# Substitutions in a minibinder against archaeal SecB

The target was the preprotein translocase subunit SecB from Archaea.

Target sequence: MRIIGFNLTKILAERQEEDGQGIRVDQNIDIKDIKEEKIPITNNKALKIKFTLTVTYSKDFGKIELEGSIMTLPDTEEFKSIMDSWKDKKIPENMRLGIFNFIMVKCNVKALYLEDEMNMPLHVPMPRLTKEVQKKE

Starting binder sequence: SELDELDRIMKELMKEVEKRFKERGDDNEDAREAYEIARSAYSKFRAYRSAGNEEEARRKAEVALRLLQFALKFFALDQ

Here is the predicted structure of the unmutated complex.
Amino acid sequence: MRIIGFNLTKILAERQEEDGQGIRVDQNIDIKDIKEEKIPITNNKALKIKFTLTVTYSKDFGKIELEGSIMTLPDTEEFKSIMDSWKDKKIPENMRLGIFNFIMVKCNVKALYLEDEMNMPLHVPMPRLTKEVQKKE
Amino acid sequence: SELDELDRIMKELMKEVEKRFKERGDDNEDAREAYEIARSAYSKFRAYRSAGNEEEARRKAEVALRLLQFALKFFALDQ
Repeated sequence: MRIIGFNLTKILAERQEEDGQGIRVDQNIDIKDIKEEKIPITNNKALKIKFTLTVTYSKDFGKIELEGSIMTLPDTEEFKSIMDSWKDKKIPENMRLGIFNFIMVKCNVKALYLEDEMNMPLHVPMPRLTKEVQKKE
Repeated sequence: SELDELDRIMKELMKEVEKRFKERGDDNEDAREAYEIARSAYSKFRAYRSAGNEEEARRKAEVALRLLQFALKFFALDQ
């Protein structure tokens, strides 16, 4: 399924003034809505997927909230599968990872920027730093 | 030292990202955004290191490394 657009409608970051110790961080992605959308460039049916990505810091230290949408171009089978599954507020298993990974990668750039600016703990794990991994992949 | 190793890795990753821009053109806006933030963090790494503030230098390296990996991921997703 092709993803052709990404748009944020809310960026919120807040933290306590005092630094904390032992701050744990959790990330959550929630799909809020899926709607059919007409695209001005083509007559193909598109799906607009609304989401919220939340980074929550323990001990009420703070949070980051990113809300927005992605625009997708499913084929006929994908469109039917998504719309049928969304009747039960679910994403088809075979598409879920791709959708969530796209949201996560796009949002985490913004979240990392905010965490750096506001001296919040980094919620993304440290990447593996080997020449073999970098060169091969 | 640890900071020497981090500096080397960041330089190598930045060269790899630059190579991707040259090979694929400069139209990957997501990779560009991640890379520009990473370049800013790398610049701060050098400044903190030069000032003897190794803890802040390390933090900037950790930010830059994560963003450099995201920049490379955006080139892979563009495939």

All structures and effects described here came from computational prediction, not measurement, and may not reflect real binding.

## The helical surface around target V109

The first step, A34V, was predicted to leave the binder's hold on the target far looser than that of the parent sequence, here the starting design. A34, in binder helix 2, had rested against target V109, but with valine the complex could not be modelled with confidence. The site may have had too little room for a branched side chain, and alanine was retained.

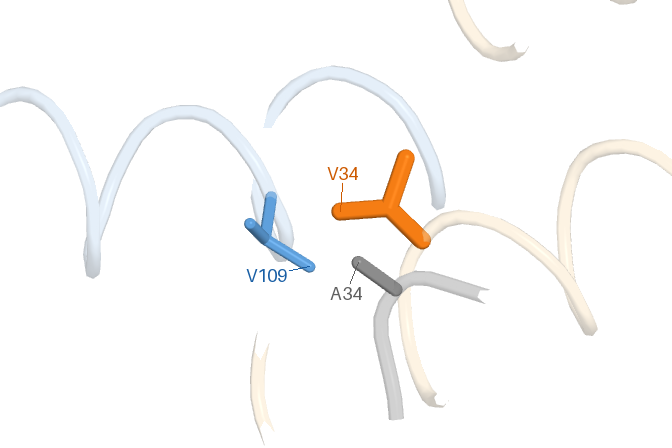
A34V is shown near target V109, with the old side chain in gray, the new one in orange and target residues in blue. Each close-up shows one of several predicted models, with close polar atoms joined by dashes; the text goes by what most predictions agree on, which may be fewer bonds.

With I37L, also in helix 2, the binder was predicted to bind more tightly than the parent sequence. Leucine lay against target Y113, as isoleucine had. Elsewhere in the binder, R59 gained a hydrogen bond to target N119, L65 reached target P127 and L77 reached target V105, while E33 lost its packing against target V109. Moving the side-chain branch away from the backbone may have let the helices settle more favorably. I37L was carried forward.

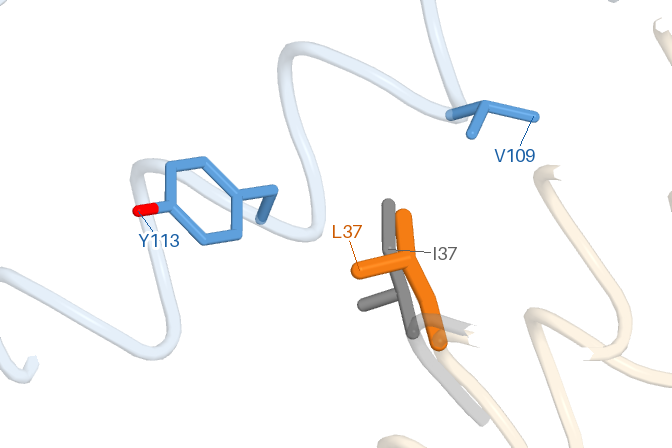
I37L is shown with target V109 and Y113.

The binder carrying F74L, in helix 3, showed a large loss of predicted affinity relative to the new parent sequence. The phenylalanine ring had spanned target V105, K106 and V109, whereas leucine reached only V105. Binder R66 also lost its packing against target V124. In this background, the smaller side chain may have unsettled the helix beyond its own site, and it was not kept.

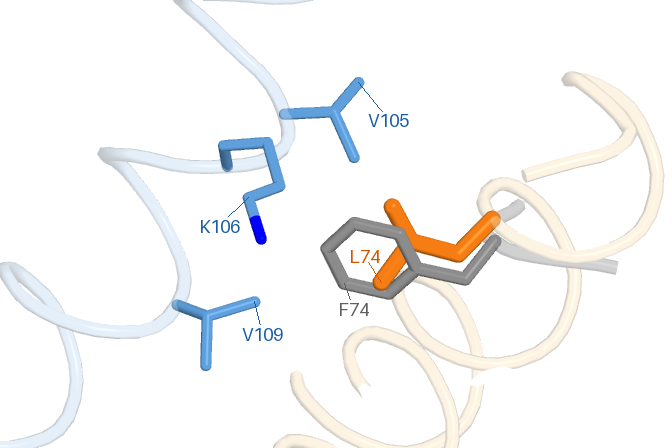
F74L is shown with target V105, K106 and V109.

## Helix 3 and the loop around target M126

With A34I in helix 2 and E62I in helix 3, the modelled complex appeared far less stable than that of the parent sequence. I34 still touched target V109, and I62 added target L122 to the M126 contact that glutamate had made. Binder L6, R59 and R66 gained contacts along this loop, but R59 lost target N119 and binder D30 no longer packed against target K106. Crowding at position 34 would fit the first step, although neither substitution could be blamed alone. Both were discarded.

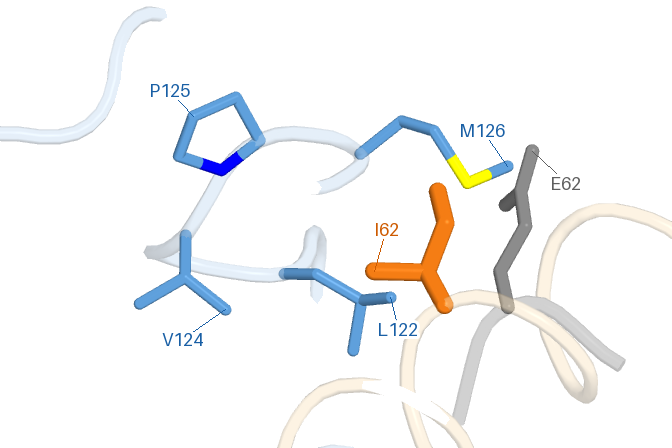
E62I is shown with target L122, V124, P125 and M126.

The next step combined R20E and R66L, and its predicted effect on binding was unfavorable. Position 20, in binder helix 1, had no persistent contact with the target before or after. R66, in helix 3, had lain along target L112, L122, V124 and M126 and formed a hydrogen bond to the V124 backbone. Leucine kept L112 and V124 and reached P127, but gave up the rest, and binder L65 lost target P127. These changes pointed to position 66 without isolating it, and the parent sequence stood.

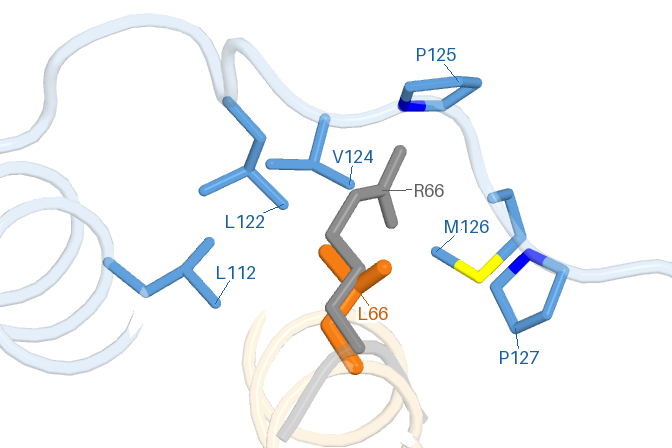
R66L is shown with target L112, L122 and the stretch from V124 to P127.

Given E62D, the binder was expected to bind the target worse than the parent sequence. Aspartate preserved both the charge and the contact with target M126, but binder R59 lost its hydrogen bond to target N119. The shorter side chain, which also suits a helix less well, may have shifted this part of helix 3. Glutamate was retained.

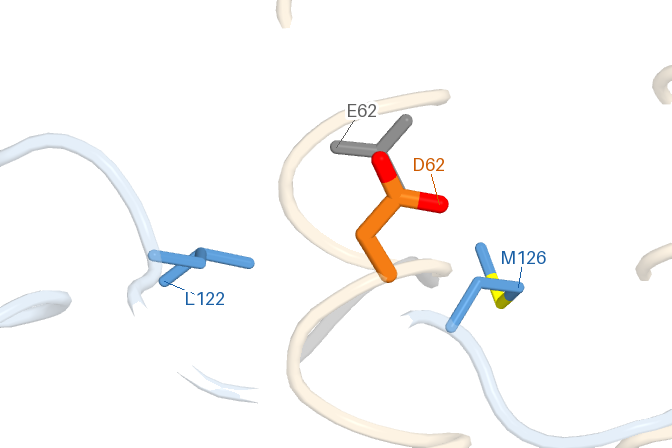
E62D is shown with target L122 and M126.

R20D and F70Y together left the predicted hold on the target about as it was. Binder position 20 again stayed out of the interface. In helix 3, tyrosine preserved the ring's contacts with target V105, N108, V109 and L112, adding a hydrogen bond to N108 but losing V124. The polar gain may simply have offset the nonpolar loss, and the pair was not adopted.

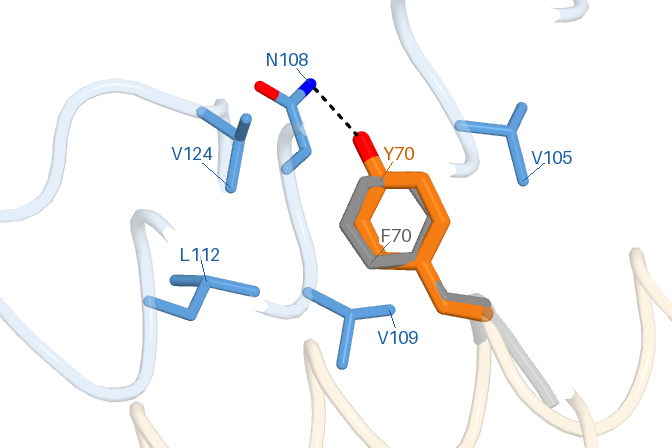
F70Y is shown with target V105, N108, V109, L112 and V124.

A variant with S43A and R66L was predicted to bind more loosely than the parent sequence. Position 43, in binder helix 2, did not engage the target with either side chain. L66 touched target L112, V124, M126 and P127, but again lacked the L122 contact and the backbone hydrogen bond. Binder R59 also lost its bond to target N119, and L65 its contact with target P127. Neither substitution was kept.

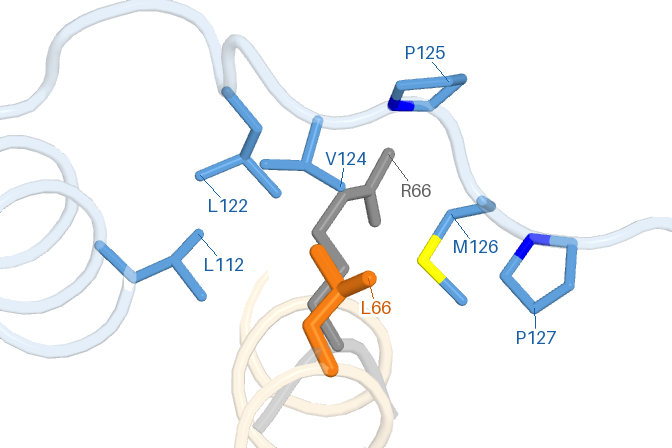
R66L, made alongside S43A, is shown with target L112, L122, V124, M126 and P127.

R66Y brought a large loss of computed affinity in comparison with the parent sequence. Tyrosine contacted target L112 and the loop from V124 to P127, with hydrogen bonds to the backbone of P125 and M126 replacing the one to V124. It did not reach target L122, binder L65 and Q69 both lost target P127, and binder R59 lost its bond to target N119. The rigid ring may have won its contacts by displacing the loop from neighboring binder residues. Arginine was retained.

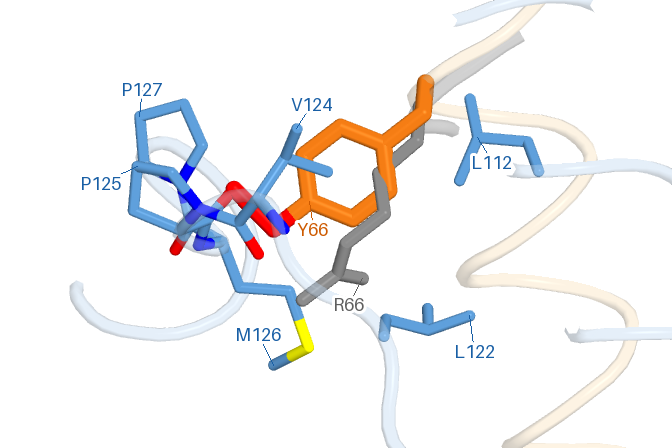
R66Y is shown with target L112, L122 and the stretch from V124 to P127.

Carrying R66L alone, the complex appeared less stable in the model than that of the parent sequence. Leucine touched target L112, V124 and P127, giving up L122, M126 and the backbone hydrogen bond. This substitution was thus sufficient to account for the earlier paired losses, and it was again discarded. Arginine probably suited the loop because its long, flexible chain could follow nonpolar residues while its tip bonded to a backbone carbonyl.

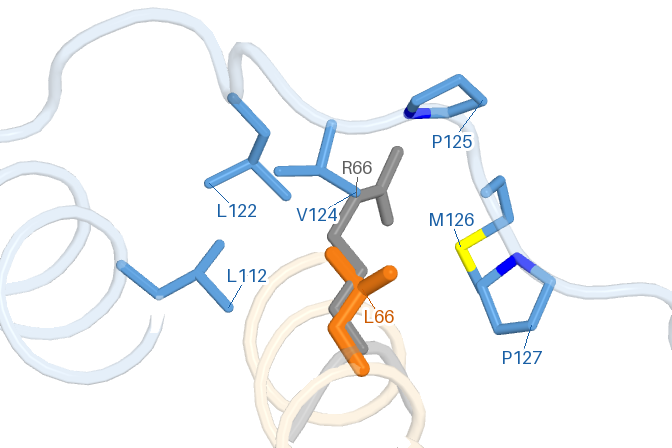
R66L is shown with target L112, L122, V124, M126 and P127.

## Helix 3 and the binder's amino terminus

L67Y and Q69V, both in helix 3, were evaluated together, and their predicted effect on binding was favorable. Tyrosine kept leucine's contacts with target V109 and L112 and added a hydrogen bond to the backbone of target Y113. Valine, like glutamine, lay against target P127. Binder V63 gained target L112, while A34 lost target V109, and F70 and L77 lost target V105. The ring may have filled its site more fully, though this step could not apportion the benefit. Both substitutions entered the parent sequence.

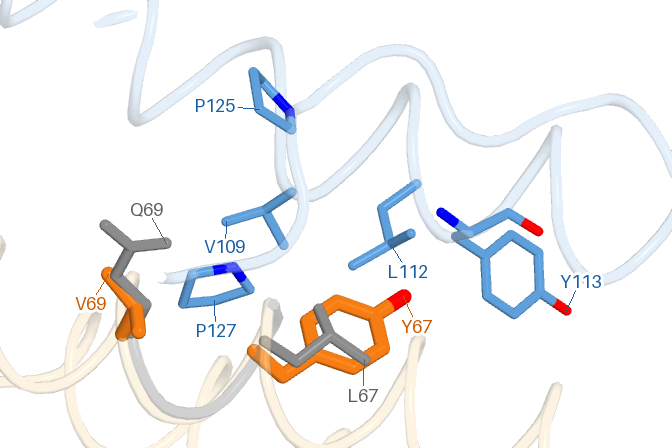
L67Y and Q69V are shown with target V109, L112, Y113, P125 and P127.

Given E5R, in helix 1, the binder was expected to bind far worse than this parent sequence. E5 had made no lasting contact with the target, yet the variant yielded no reliable binding arrangement. Contacts therefore did not explain the result, although repulsion between the new positive charge and target K131 was a possibility. Glutamate was retained.

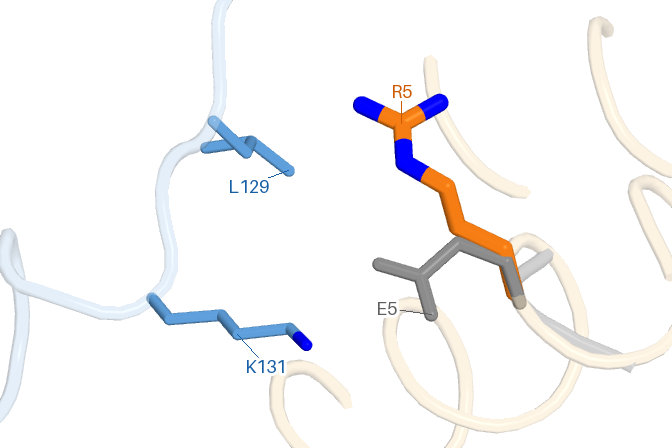
E5R, laid onto the pose of the parent sequence, is shown with target L129 and K131.

F74L, tried in the current parent sequence, left the predicted hold essentially unchanged. As before, leucine kept target V105 and lost K106 and V109. This time binder R66 kept its packing against target V124, and binder L77 regained target V105. The need for the ring apparently depended on the rest of the interface, with the substitutions at 67 and 69 perhaps making it less critical. With no gain, F74 stayed.

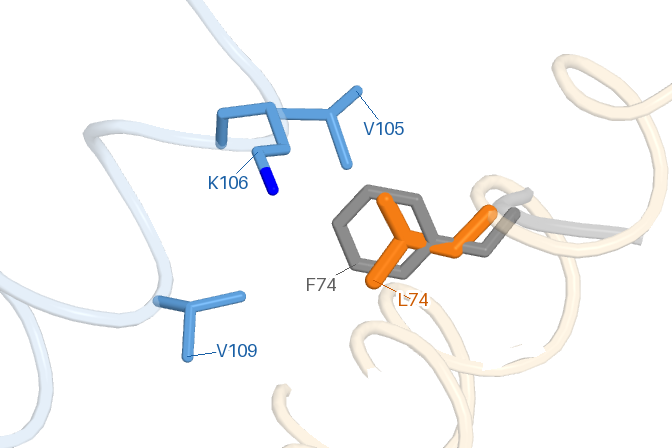
F74L is shown with target V105, K106 and V109.

With S1G and E5R, binding was predicted to be far looser than for the parent sequence. Neither S1, at the binder's amino terminus, nor E5 had engaged the target consistently, and again no dependable complex was obtained. E5R alone had done the same, so the glycine offered no rescue and its own effect remained unknown. Both were discarded.

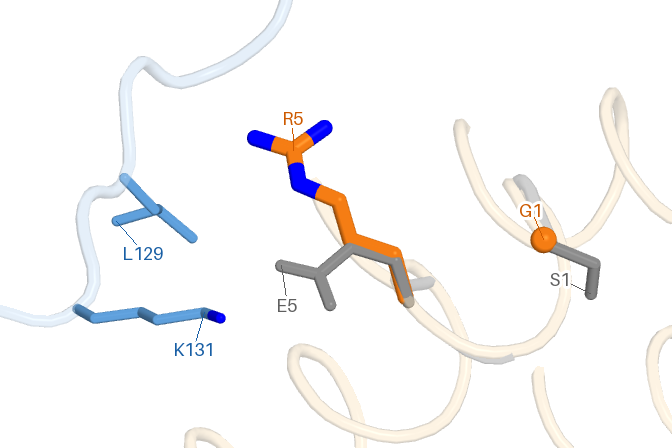
S1G and E5R, laid onto the pose of the parent sequence, are shown with target L129 and K131.

## The surface around target Y113 and D116

The binder carrying Y67F and V69Q showed no appreciable change in predicted affinity. Phenylalanine kept target V109 and L112 and packed against Y113 instead of bonding to its backbone, while the restored glutamine still touched target P127. Binder L37 picked up target Y113, and V63 lost target L112. This suggested that neither the hydroxyl nor the valine was essential, but the parent sequence was kept.

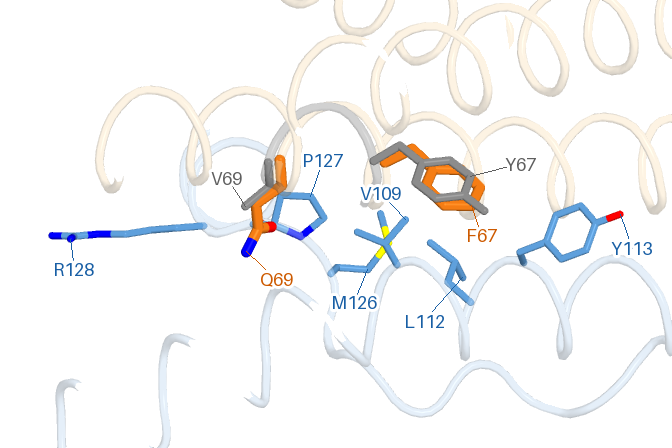
Y67F and V69Q are shown with target V109, L112, Y113, M126, P127 and R128.

With Y67M, the modelled complex appeared less stable than that of the parent sequence. Methionine touched target V109, L112 and Y113 without the hydrogen bond. Binder L37 gained target Y113, while L13 lost target L129 and V63 lost target L112. Since phenylalanine had reached the same target residues without penalty, the shape and rigidity of a ring probably mattered. Tyrosine was retained.

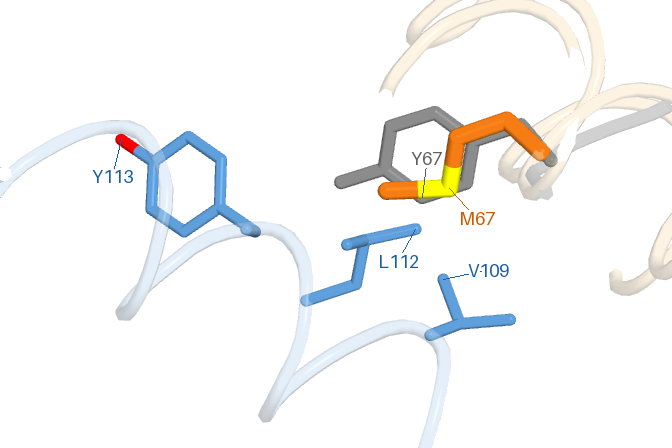
Y67M is shown with target V109, L112 and Y113.

The predicted effect of K60H, in helix 3, was strongly unfavorable. Lysine had formed a salt bridge with target D116, which histidine only grazed, and binder L13 lost target L129. Shorter and largely uncharged at neutral pH, histidine was probably a poor partner for the carboxylate, and it was not adopted.

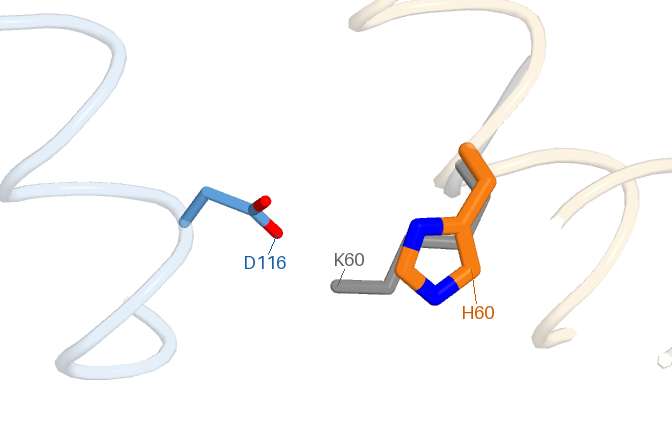
K60H is shown with target D116.

Given Y67F alone, the binder was expected to bind much as the parent sequence did. The ring contacted target V109, L112 and Y113, and the hydrogen bond disappeared. Binder L37 gained target Y113, while L13 and V63 lost target L129 and L112, respectively. Methionine had produced the same shifts with a worse outcome, which again pointed to the ring rather than the hydroxyl. The parent sequence stood.

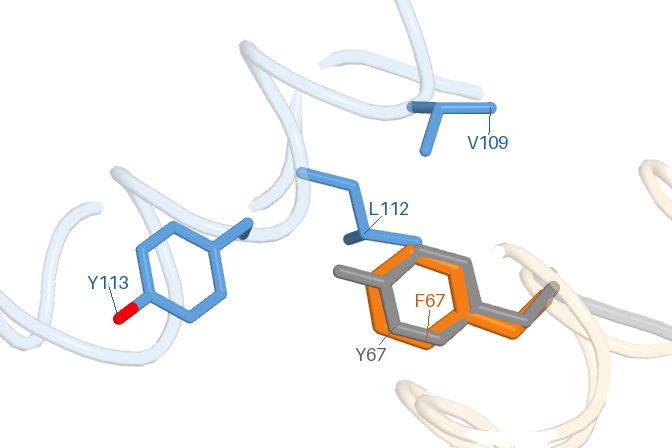
Y67F is shown with target V109, L112 and Y113.

## The interface as a whole

The best design carried I37L, L67Y and Q69V. It was predicted to bind better than the starting design, and its interface was modelled with confidence.

Final binder sequence: SELDELDRIMKELMKEVEKRFKERGDDNEDAREAYELARSAYSKFRAYRSAGNEEEARRKAEVALRYLVFALKFFALDQ

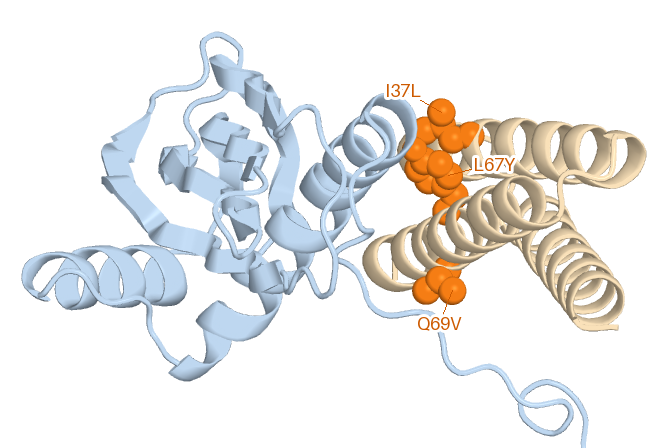
The final complex is shown with the target in pale blue, the binder in pale orange and the substituted side chains as orange spheres.

The predictions favored an interface carried mainly by binder helix 3. Against target V109, L112 and Y113, they favored an aromatic side chain at binder position 67, either tyrosine or phenylalanine. A ring at 70 covered the adjoining surface, and phenylalanine was the safer choice at 74, where leucine was tolerated in only one background. Along the target loop, arginine at 66 was preferred to leucine or tyrosine and glutamate at 62 to aspartate, while 69 accepted valine or glutamine.

Charged partners flanked this core, with binder K60 paired to target D116 and binder D30 to target K106, although only the former was tested. In helix 2, the predictions favored leucine over isoleucine at 37 and a small residue at 34. They argued against branched side chains at 34, methionine at 67, histidine at 60 and arginine at 5, even though that last position made no lasting contact with the target.